Designing a minibinder against a putative molybdenum cofactor guanylyltransferase

The surface our binder covers is the exposed edge of a beta sheet, with helices on either side offering a mix of hydrophobic and polar side chains. It belongs to a putative molybdenum cofactor guanylyltransferase from Pseudidiomarina. The binder, 63 residues long, lays its first strand along that edge and rests a helix and a loop beside it.

Here is the target: MAVTGLILAGGASRRMGQDKALLQVAGQTQLQRTIRIVRHAGCEQVVVSRNSEGFVMDKVANLGPLGGLLSALPHCTHERILLLPVDMPLLSSAALEYLLQQPSPGYFAASRMPCVLPNTEQLRAYLTQQLEQQDGDRSVGGVLQHLGAHRYEWPEMHQLQNTNTPQQWQQALTFLGEQA

And here is our starting binder: SPLMVIINFPPDPDASPEERAAKAAAFAEQAFGEDDPDLPVRVYIVFEGESLEEAIARIEAEQ

Predicted structure:
Amino acid sequence: MAVTGLILAGGASRRMGQDKALLQVAGQTQLQRTIRIVRHAGCEQVVVSRNSEGFVMDKVANLGPLGGLLSALPHCTHERILLLPVDMPLLSSAALEYLLQQPSPGYFAASRMPCVLPNTEQLRAYLTQQLEQQDGDRSVGGVLQHLGAHRYEWPEMHQLQNTNTPQQWQQALTFLGEQA
Amino acid sequence: SPLMVIINFPPDPDASPEERAAKAAAFAEQAFGEDDPDLPVRVYIVFEGESLEEAIARIEAEQ
């Protein structure tokens, strides 16, 4: 079953002071590395969202990851979406491939992303409803609950860590160097 | 064949179309400057409100 990989790759983070998508690891950007694992896991299309703040329909509020998801959906052409952020430098194609082989929608218990979502009107309607409301649920967890997503385990849980600070990023780089 | 990679950029009402195009091109150059010979990609930059078909037509017209 064909899959669109949707990478949330919004701009610079305050805690990082840098654009995470452009951070270098062994001569490649983190975005390139993320696209590689997504392709190797079997995705036939990749969509990158630079809209981590969400689109601002009436100039109201940072909409977070769901804004990035909703704005990118028109470009997703396949029936399933593998949703993941760019700031997971330890993530492997094996973890993604495992998740894609499971009944969907689905996610890993240790983290709400990566996750597999249906490319359906139900998803679009839910996102629109939550994002149009000032107090709507802006979490990926809310999407997963609404869809009745299945919960799976991945034994190498370090692969599911986000890197939100320069210290976390450096720790990931040290780990990757030890794997070399 | 190259993997199609679509980059969806948010609106920027303070920037001209030329400024948005330049910023997006700079990002793509920085992000994909070192080619991966085992994973060739074809990058399409799509702006808010633009369809993929419109973006492809725009990019091909620049050639």

Every structure is computed, and every verdict on binding is predicted from a modelled interface rather than measured. Each mutant is built from, and compared with, the best design so far, which we call the incumbent.

We begin with p.Ile6Tyr + p.Phe32Met + p.Asp35Glu, which is predicted to bind about as tightly as the start. On the binder's strand, Tyr6 keeps the backbone hydrogen bonds to the target's Val46 and Val48, while its side chain trades the target's His75 for Gln45. On the helix, Met32 touches the same residues as phenylalanine did, and loop position 35 has no lasting contact either way. We keep the starting design.

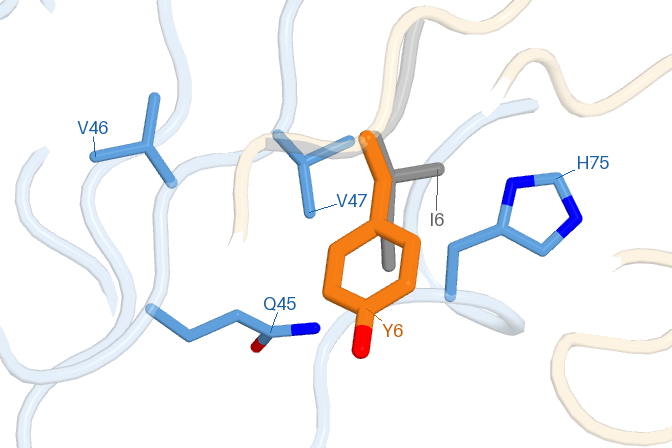
The replacement p.Ile6Tyr near the target's Gln45, Val47 and His75, with the old side chain gray, the new one orange and target residues blue. Here and below, any dashes link polar atoms that lie close in one sampled model; some don't hold up in repeat predictions, and the text doesn't count them.

The mutant p.Phe27Tyr + p.Leu39Asp + p.Glu50Gln is predicted to bind more weakly. On the binder's helix, Tyr27 gains a hydrogen bond to the target's Arg50 but leaves its Ala21 and Leu31. In the loop, Asp39 gives up packing against the target's Ile35, Arg36 and Arg39 for a salt bridge to Arg36 and a hydrogen bond to His40. Binder position 50 stays peripheral. The new polar contacts may not repay the lost packing.

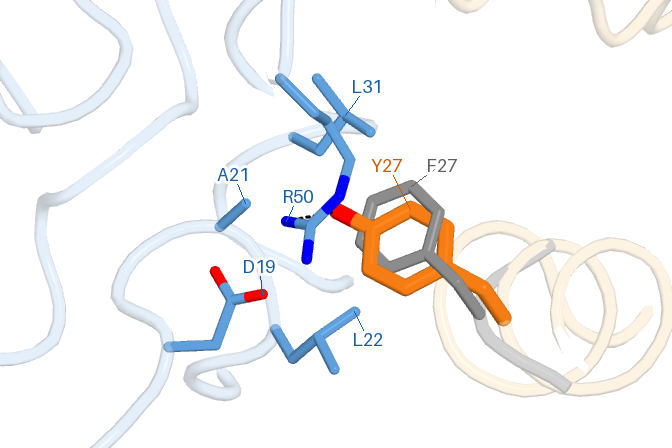
The replacement p.Phe27Tyr among the target's Ala21, Leu22, Leu31 and Arg50.

With p.Leu3Glu + p.Ile6Leu + p.Phe27Trp, the design is predicted to bind much more weakly. Glu3 loses leucine's contact with the target's Val46, and the neighboring binder residue, Met4, loses its backbone bond there, suggesting that the strand's end loosens. Leu6 misses the target's His75, while the bulkier Trp27 hydrogen-bonds to the target's Asp19 and leaves Ala21.

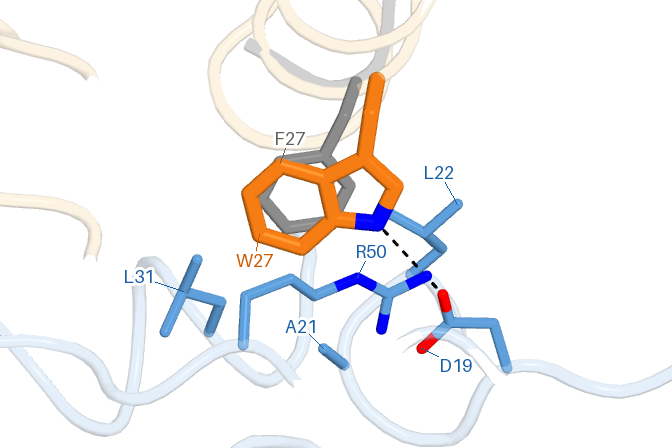
The replacement p.Phe27Trp beside the target's Asp19, Ala21, Leu22, Leu31 and Arg50.

Next, p.Phe27Tyr + p.Ala31Gly + p.Phe32Leu is predicted to bind far more weakly. All three replacements lie on the binder helix that covers the target's Leu22, Thr29, Leu31 and Ile35. Glycine can destabilize a helix, but this mutant cannot be placed reliably on the target, so we have no new contacts to explain the result.

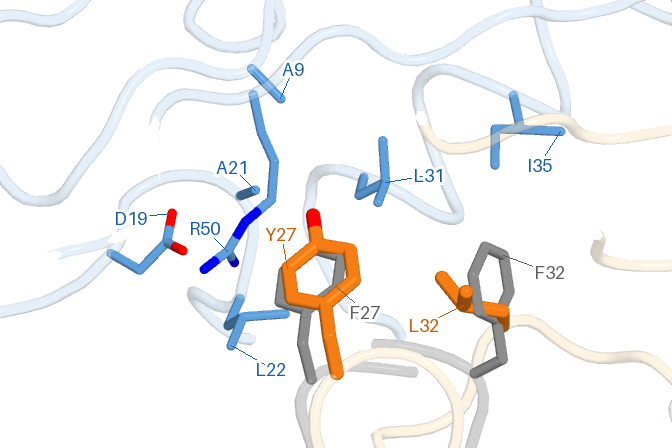
The replacements p.Phe27Tyr + p.Phe32Leu with the target's Leu22, Leu31, Ile35 and Arg50.

The mutant p.Ile6Val + p.Gln30Glu + p.Leu39Phe is predicted to bind more tightly. Each new side chain keeps its predecessor's partners: Val6 meets the target's Val47 and His75, Glu30 its Leu22, and Phe39 its Ile35, Arg36 and Arg39. The binder's Asn8 also gains a hydrogen bond to the target's Ser49. An aromatic ring may cover the isoleucine and the long arginine side chains better, though we cannot credit any one replacement. All three are carried forward in the new incumbent.

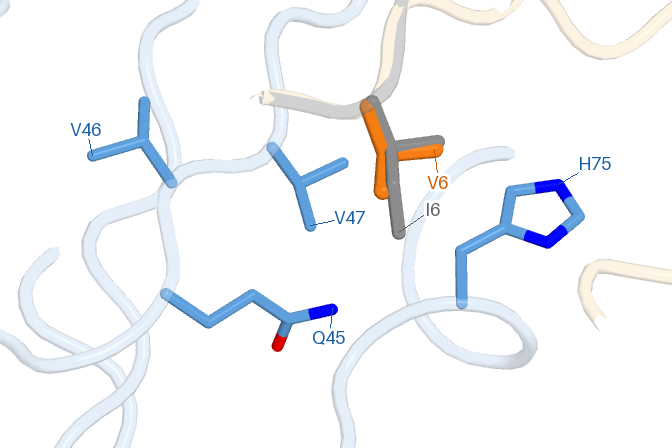
The replacement p.Ile6Val against the target's Gln45, Val46, Val47 and His75.

Now take p.Val6Leu + p.Pro10Ile + p.Ala31Arg, which is predicted to bind much more weakly. Leu6 again misses the target's His75. Just past the strand, Ile10 gains backbone bonds to the target's Arg50 and Ser52, and on the helix Arg31 spreads across the target's Leu22, Thr29 and Leu31. Yet the binder's Ile7 comes away from the target's Val48, so these gains may cost the strand its fit.

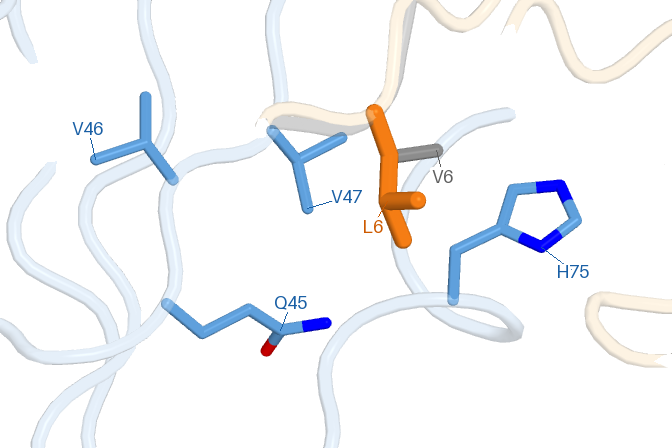
The replacement p.Val6Leu beside the target's Gln45, Val46, Val47 and His75.

For p.Asn8Ile + p.Phe27Arg + p.Ala31Ser, the prediction is weaker binding. Ile8 preserves the backbone pairing, but its nonpolar side chain cannot make asparagine's hydrogen bonds to the target's Ser49 and Ser71. Arg27 abandons the target's Leu22 and Leu31 and sits near its Arg14, where like charges probably repel. Ser31 loses the backbone bond to the target's Thr29.

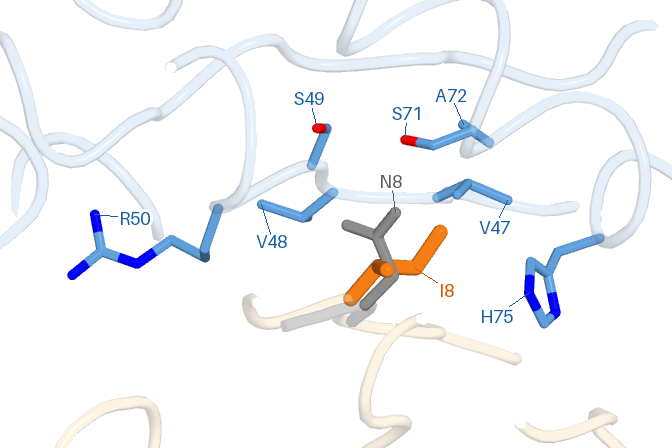
The replacement p.Asn8Ile among the target's Val47, Ser49, Ser71, Ala72 and His75.

The combination p.Phe9Tyr + p.Pro10Tyr + p.Ala31Asn is predicted to bind more weakly than the incumbent. Tyr9 still lies against the target's Arg50, Tyr10 adds backbone bonds to its Arg50 and Ser52, and Asn31 hydrogen-bonds to its Thr29 and Gln32. Meanwhile the binder's Val5 and Ile7 lose the target's Ile35 and Val48, respectively. That hydrophobic packing may be worth more than the added bonds.

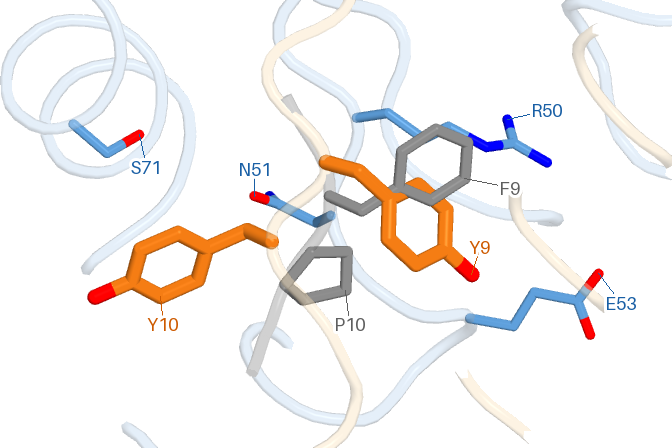
The replacements p.Phe9Tyr + p.Pro10Tyr near the target's Arg50, Asn51, Glu53 and Ser71.

With p.Val5Met + p.Glu30Leu + p.Leu52Val, we get a design predicted to bind far more weakly. Leu30 and, on the second helix, Val52 retain the contacts with the target's Leu22 and His75, respectively. The longer Met5 reaches beyond the target's Ile35 to Val48, while the binder's Ile7 loses that valine and Asn8 loses the target's Ser49. Crowding along the strand is one possible explanation.

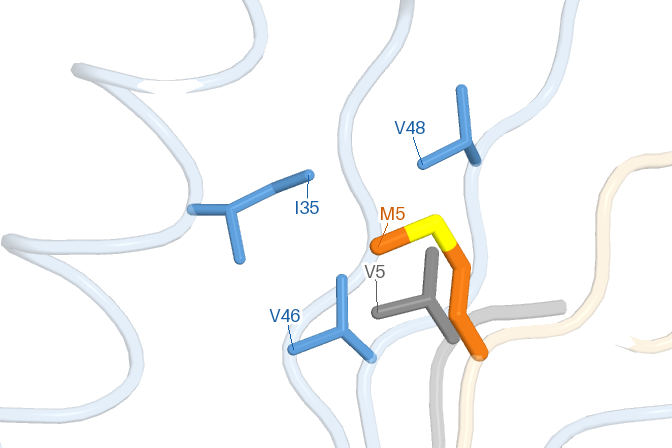
The replacement p.Val5Met beside the target's Ile35, Val46 and Val48.

The mutant p.Met4Asn + p.Val6Ile + p.Asn8His leaves predicted binding essentially unchanged. All three strand positions keep their backbone bonds, and Ile6 covers the target's Val47 and His75 as valine did. His8 exchanges asparagine's side-chain hydrogen bonds for packing against the target's Ser71 and His75, which suggests those bonds are replaceable. The incumbent stays.

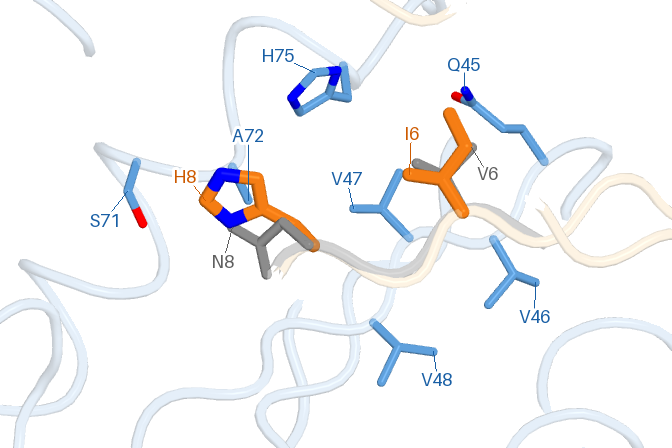
The replacements p.Val6Ile + p.Asn8His with the target's Val47, Val48, Ser71 and His75.

Next comes p.Leu3Gln + p.Phe32Asn + p.Leu52Tyr, predicted to bind much more weakly. Gln3 only grazes the target's Arg39 and Val46, where leucine was packed, and the binder's Met4 again loses its backbone bond. Asn32 no longer reaches the target's Ile35, and Tyr52 shifts from the target's His75 to Gln45. Polar amides seem poor substitutes for the hydrophobic side chains at binder positions 3 and 32.

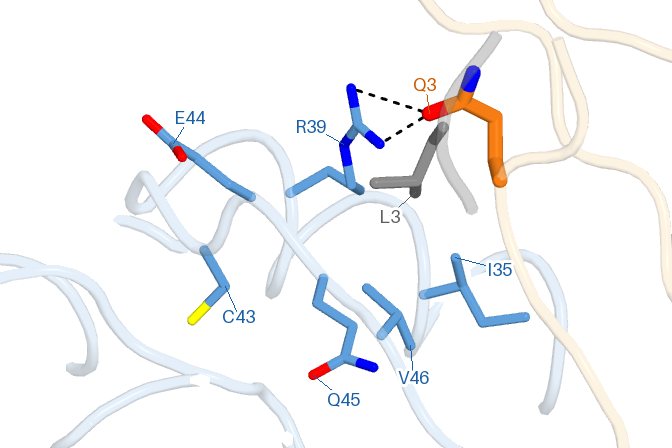
The replacement p.Leu3Gln near the target's Arg39, Glu44, Gln45 and Val46.

The mutant p.Leu3Gly + p.Phe27Leu + p.Ala31Ser is predicted to bind far more weakly. Gly3 has no side chain to set against the target's Val46. Leu27 holds the target's Leu22 and Arg50 but falls short of its Leu31, and Ser31 moves its backbone bond from the target's Thr29 to Gln32. The smaller residues at binder positions 3 and 27 probably leave hydrophobic surface uncovered.

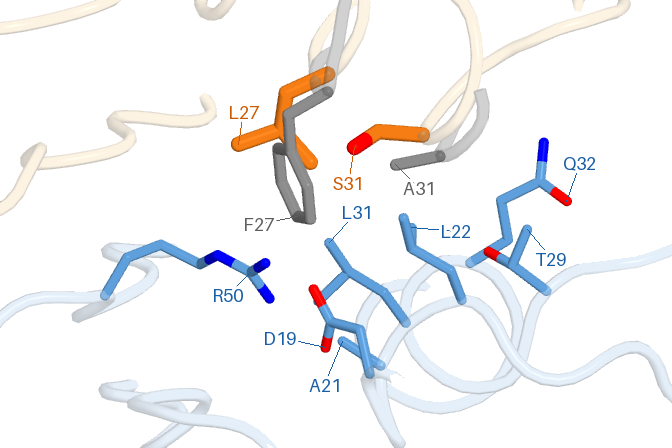
The replacements p.Phe27Leu + p.Ala31Ser among the target's Leu22, Thr29, Leu31, Gln32 and Arg50.

For p.Leu3Trp + p.Val6Trp + p.Pro10Glu, much weaker binding is predicted. Trp3 keeps leucine's partners, but Trp6 leaves the target's Val47 and His75 for Gln45, and Glu10 trades the target's Arg50 and Glu53 for Phe55 and Val56. The binder's Met4 also loses its backbone bond, so two large rings may be hard to fit along the paired strand.

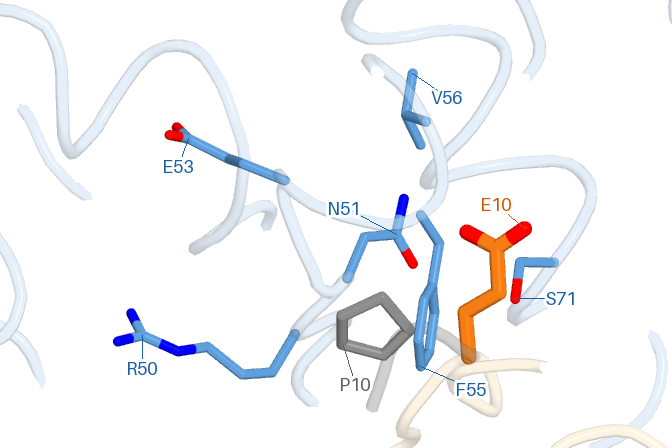
The replacement p.Pro10Glu with the target's Arg50, Asn51, Glu53, Phe55 and Val56.

The combination p.Phe27Tyr + p.Phe32Trp + p.Phe39Leu is predicted to bind more weakly. All three positions keep their target partners, so the local contacts explain little. Farther away, the binder's Asn8 loses hydrogen bonds to the target's Ser49 and Arg50 backbone. This mutant also undoes one replacement from the earlier improvement, though that effect is not isolated.

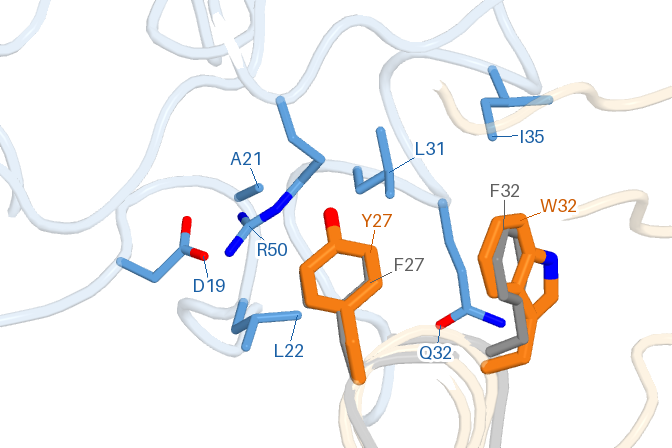
The replacements p.Phe27Tyr + p.Phe32Trp beside the target's Leu22, Leu31, Gln32, Ile35 and Arg50.

Now take p.Ala21Glu + p.Phe32Leu + p.Glu48Pro, which is predicted to bind more tightly. Leu32 keeps the backbone bond to the target's Gln32 and packs against its Leu31 instead of Ile35, while the binder's Leu3 gains the target's Glu44 and Gln45. Binder positions 21 and 48, in helix and loop, make no lasting contact before or after. Leucine may seat the helix better, or its companions may act through the binder's own fold. This becomes the incumbent, with all three replacements.

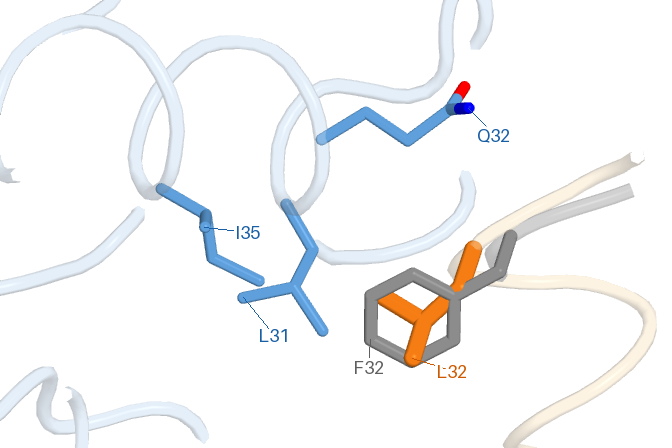
The replacement p.Phe32Leu against the target's Leu31, Gln32 and Ile35.

The mutant p.Pro11Lys + p.Ala31Lys + p.Val46His is predicted to bind much more weakly. In the incumbent, Pro11 lies in a loop at the interface's rim, Ala31 bonds through its backbone to the target's Thr29, and the binder's own Val46, on its second strand, meets the target's His75. No dependable arrangement emerges for the mutant complex, so the cause stays open.

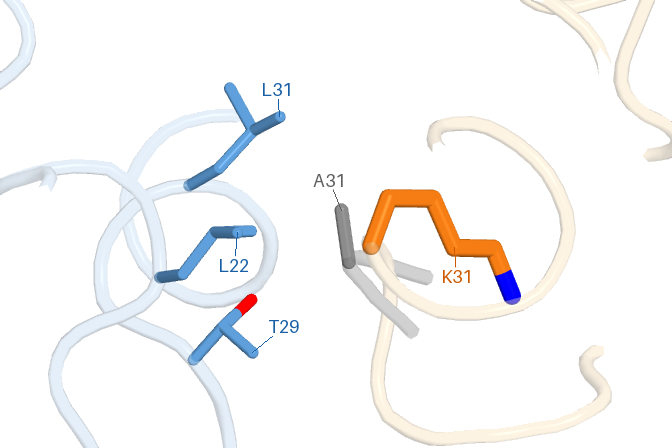
The replacement p.Ala31Lys near the target's Leu22, Thr29 and Leu31.

Our best design overall therefore carries p.Ile6Val + p.Ala21Glu + p.Gln30Glu + p.Phe32Leu + p.Leu39Phe + p.Glu48Pro. Its interface is modelled with confidence, and it is predicted to bind much more tightly than the start.

Here is its sequence: SPLMVVINFPPDPDASPEEREAKAAAFAEEALGEDDPDFPVRVYIVFPGESLEEAIARIEAEQ

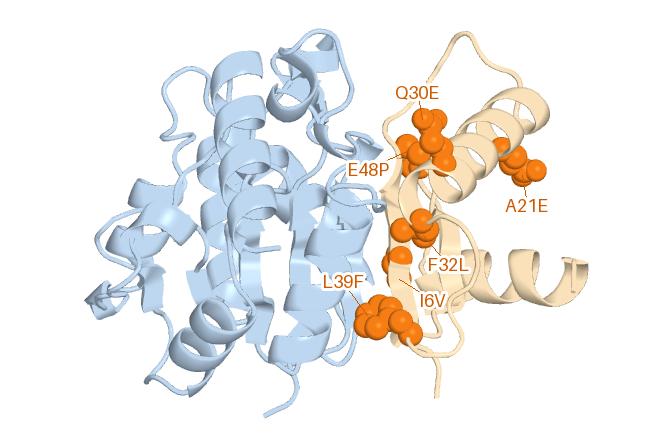
The whole final complex, with the target pale blue, the binder pale orange and the side chains that differ from the start as orange spheres.

So what does this target want? Since replacements always come in groups, our reading of any one position is an inference. The predictions favor a binder strand whose positions 4, 6 and 8 pair through the backbone with the target's Val46, Val48 and Arg50. Along it they favor leucine at 3, compact beta-branched side chains at 5, 6 and 7, and asparagine at 8, with histidine tolerated, followed by proline at 10.

Beside the strand, they favor phenylalanine at binder position 27, over the target's Leu22, Leu31 and Arg50, and alanine at 31. Every mutant that changes either is predicted to bind more weakly. They also favor hydrophobic side chains at binder positions 32 and 39, leucine and phenylalanine in the best design, against the target helix running from Leu31 to Arg39.

They disfavor polar residues at those hydrophobic sites, glycine at 3, leucine or tryptophan at 6, and new contacts gained at the expense of the strand's pairing and packing.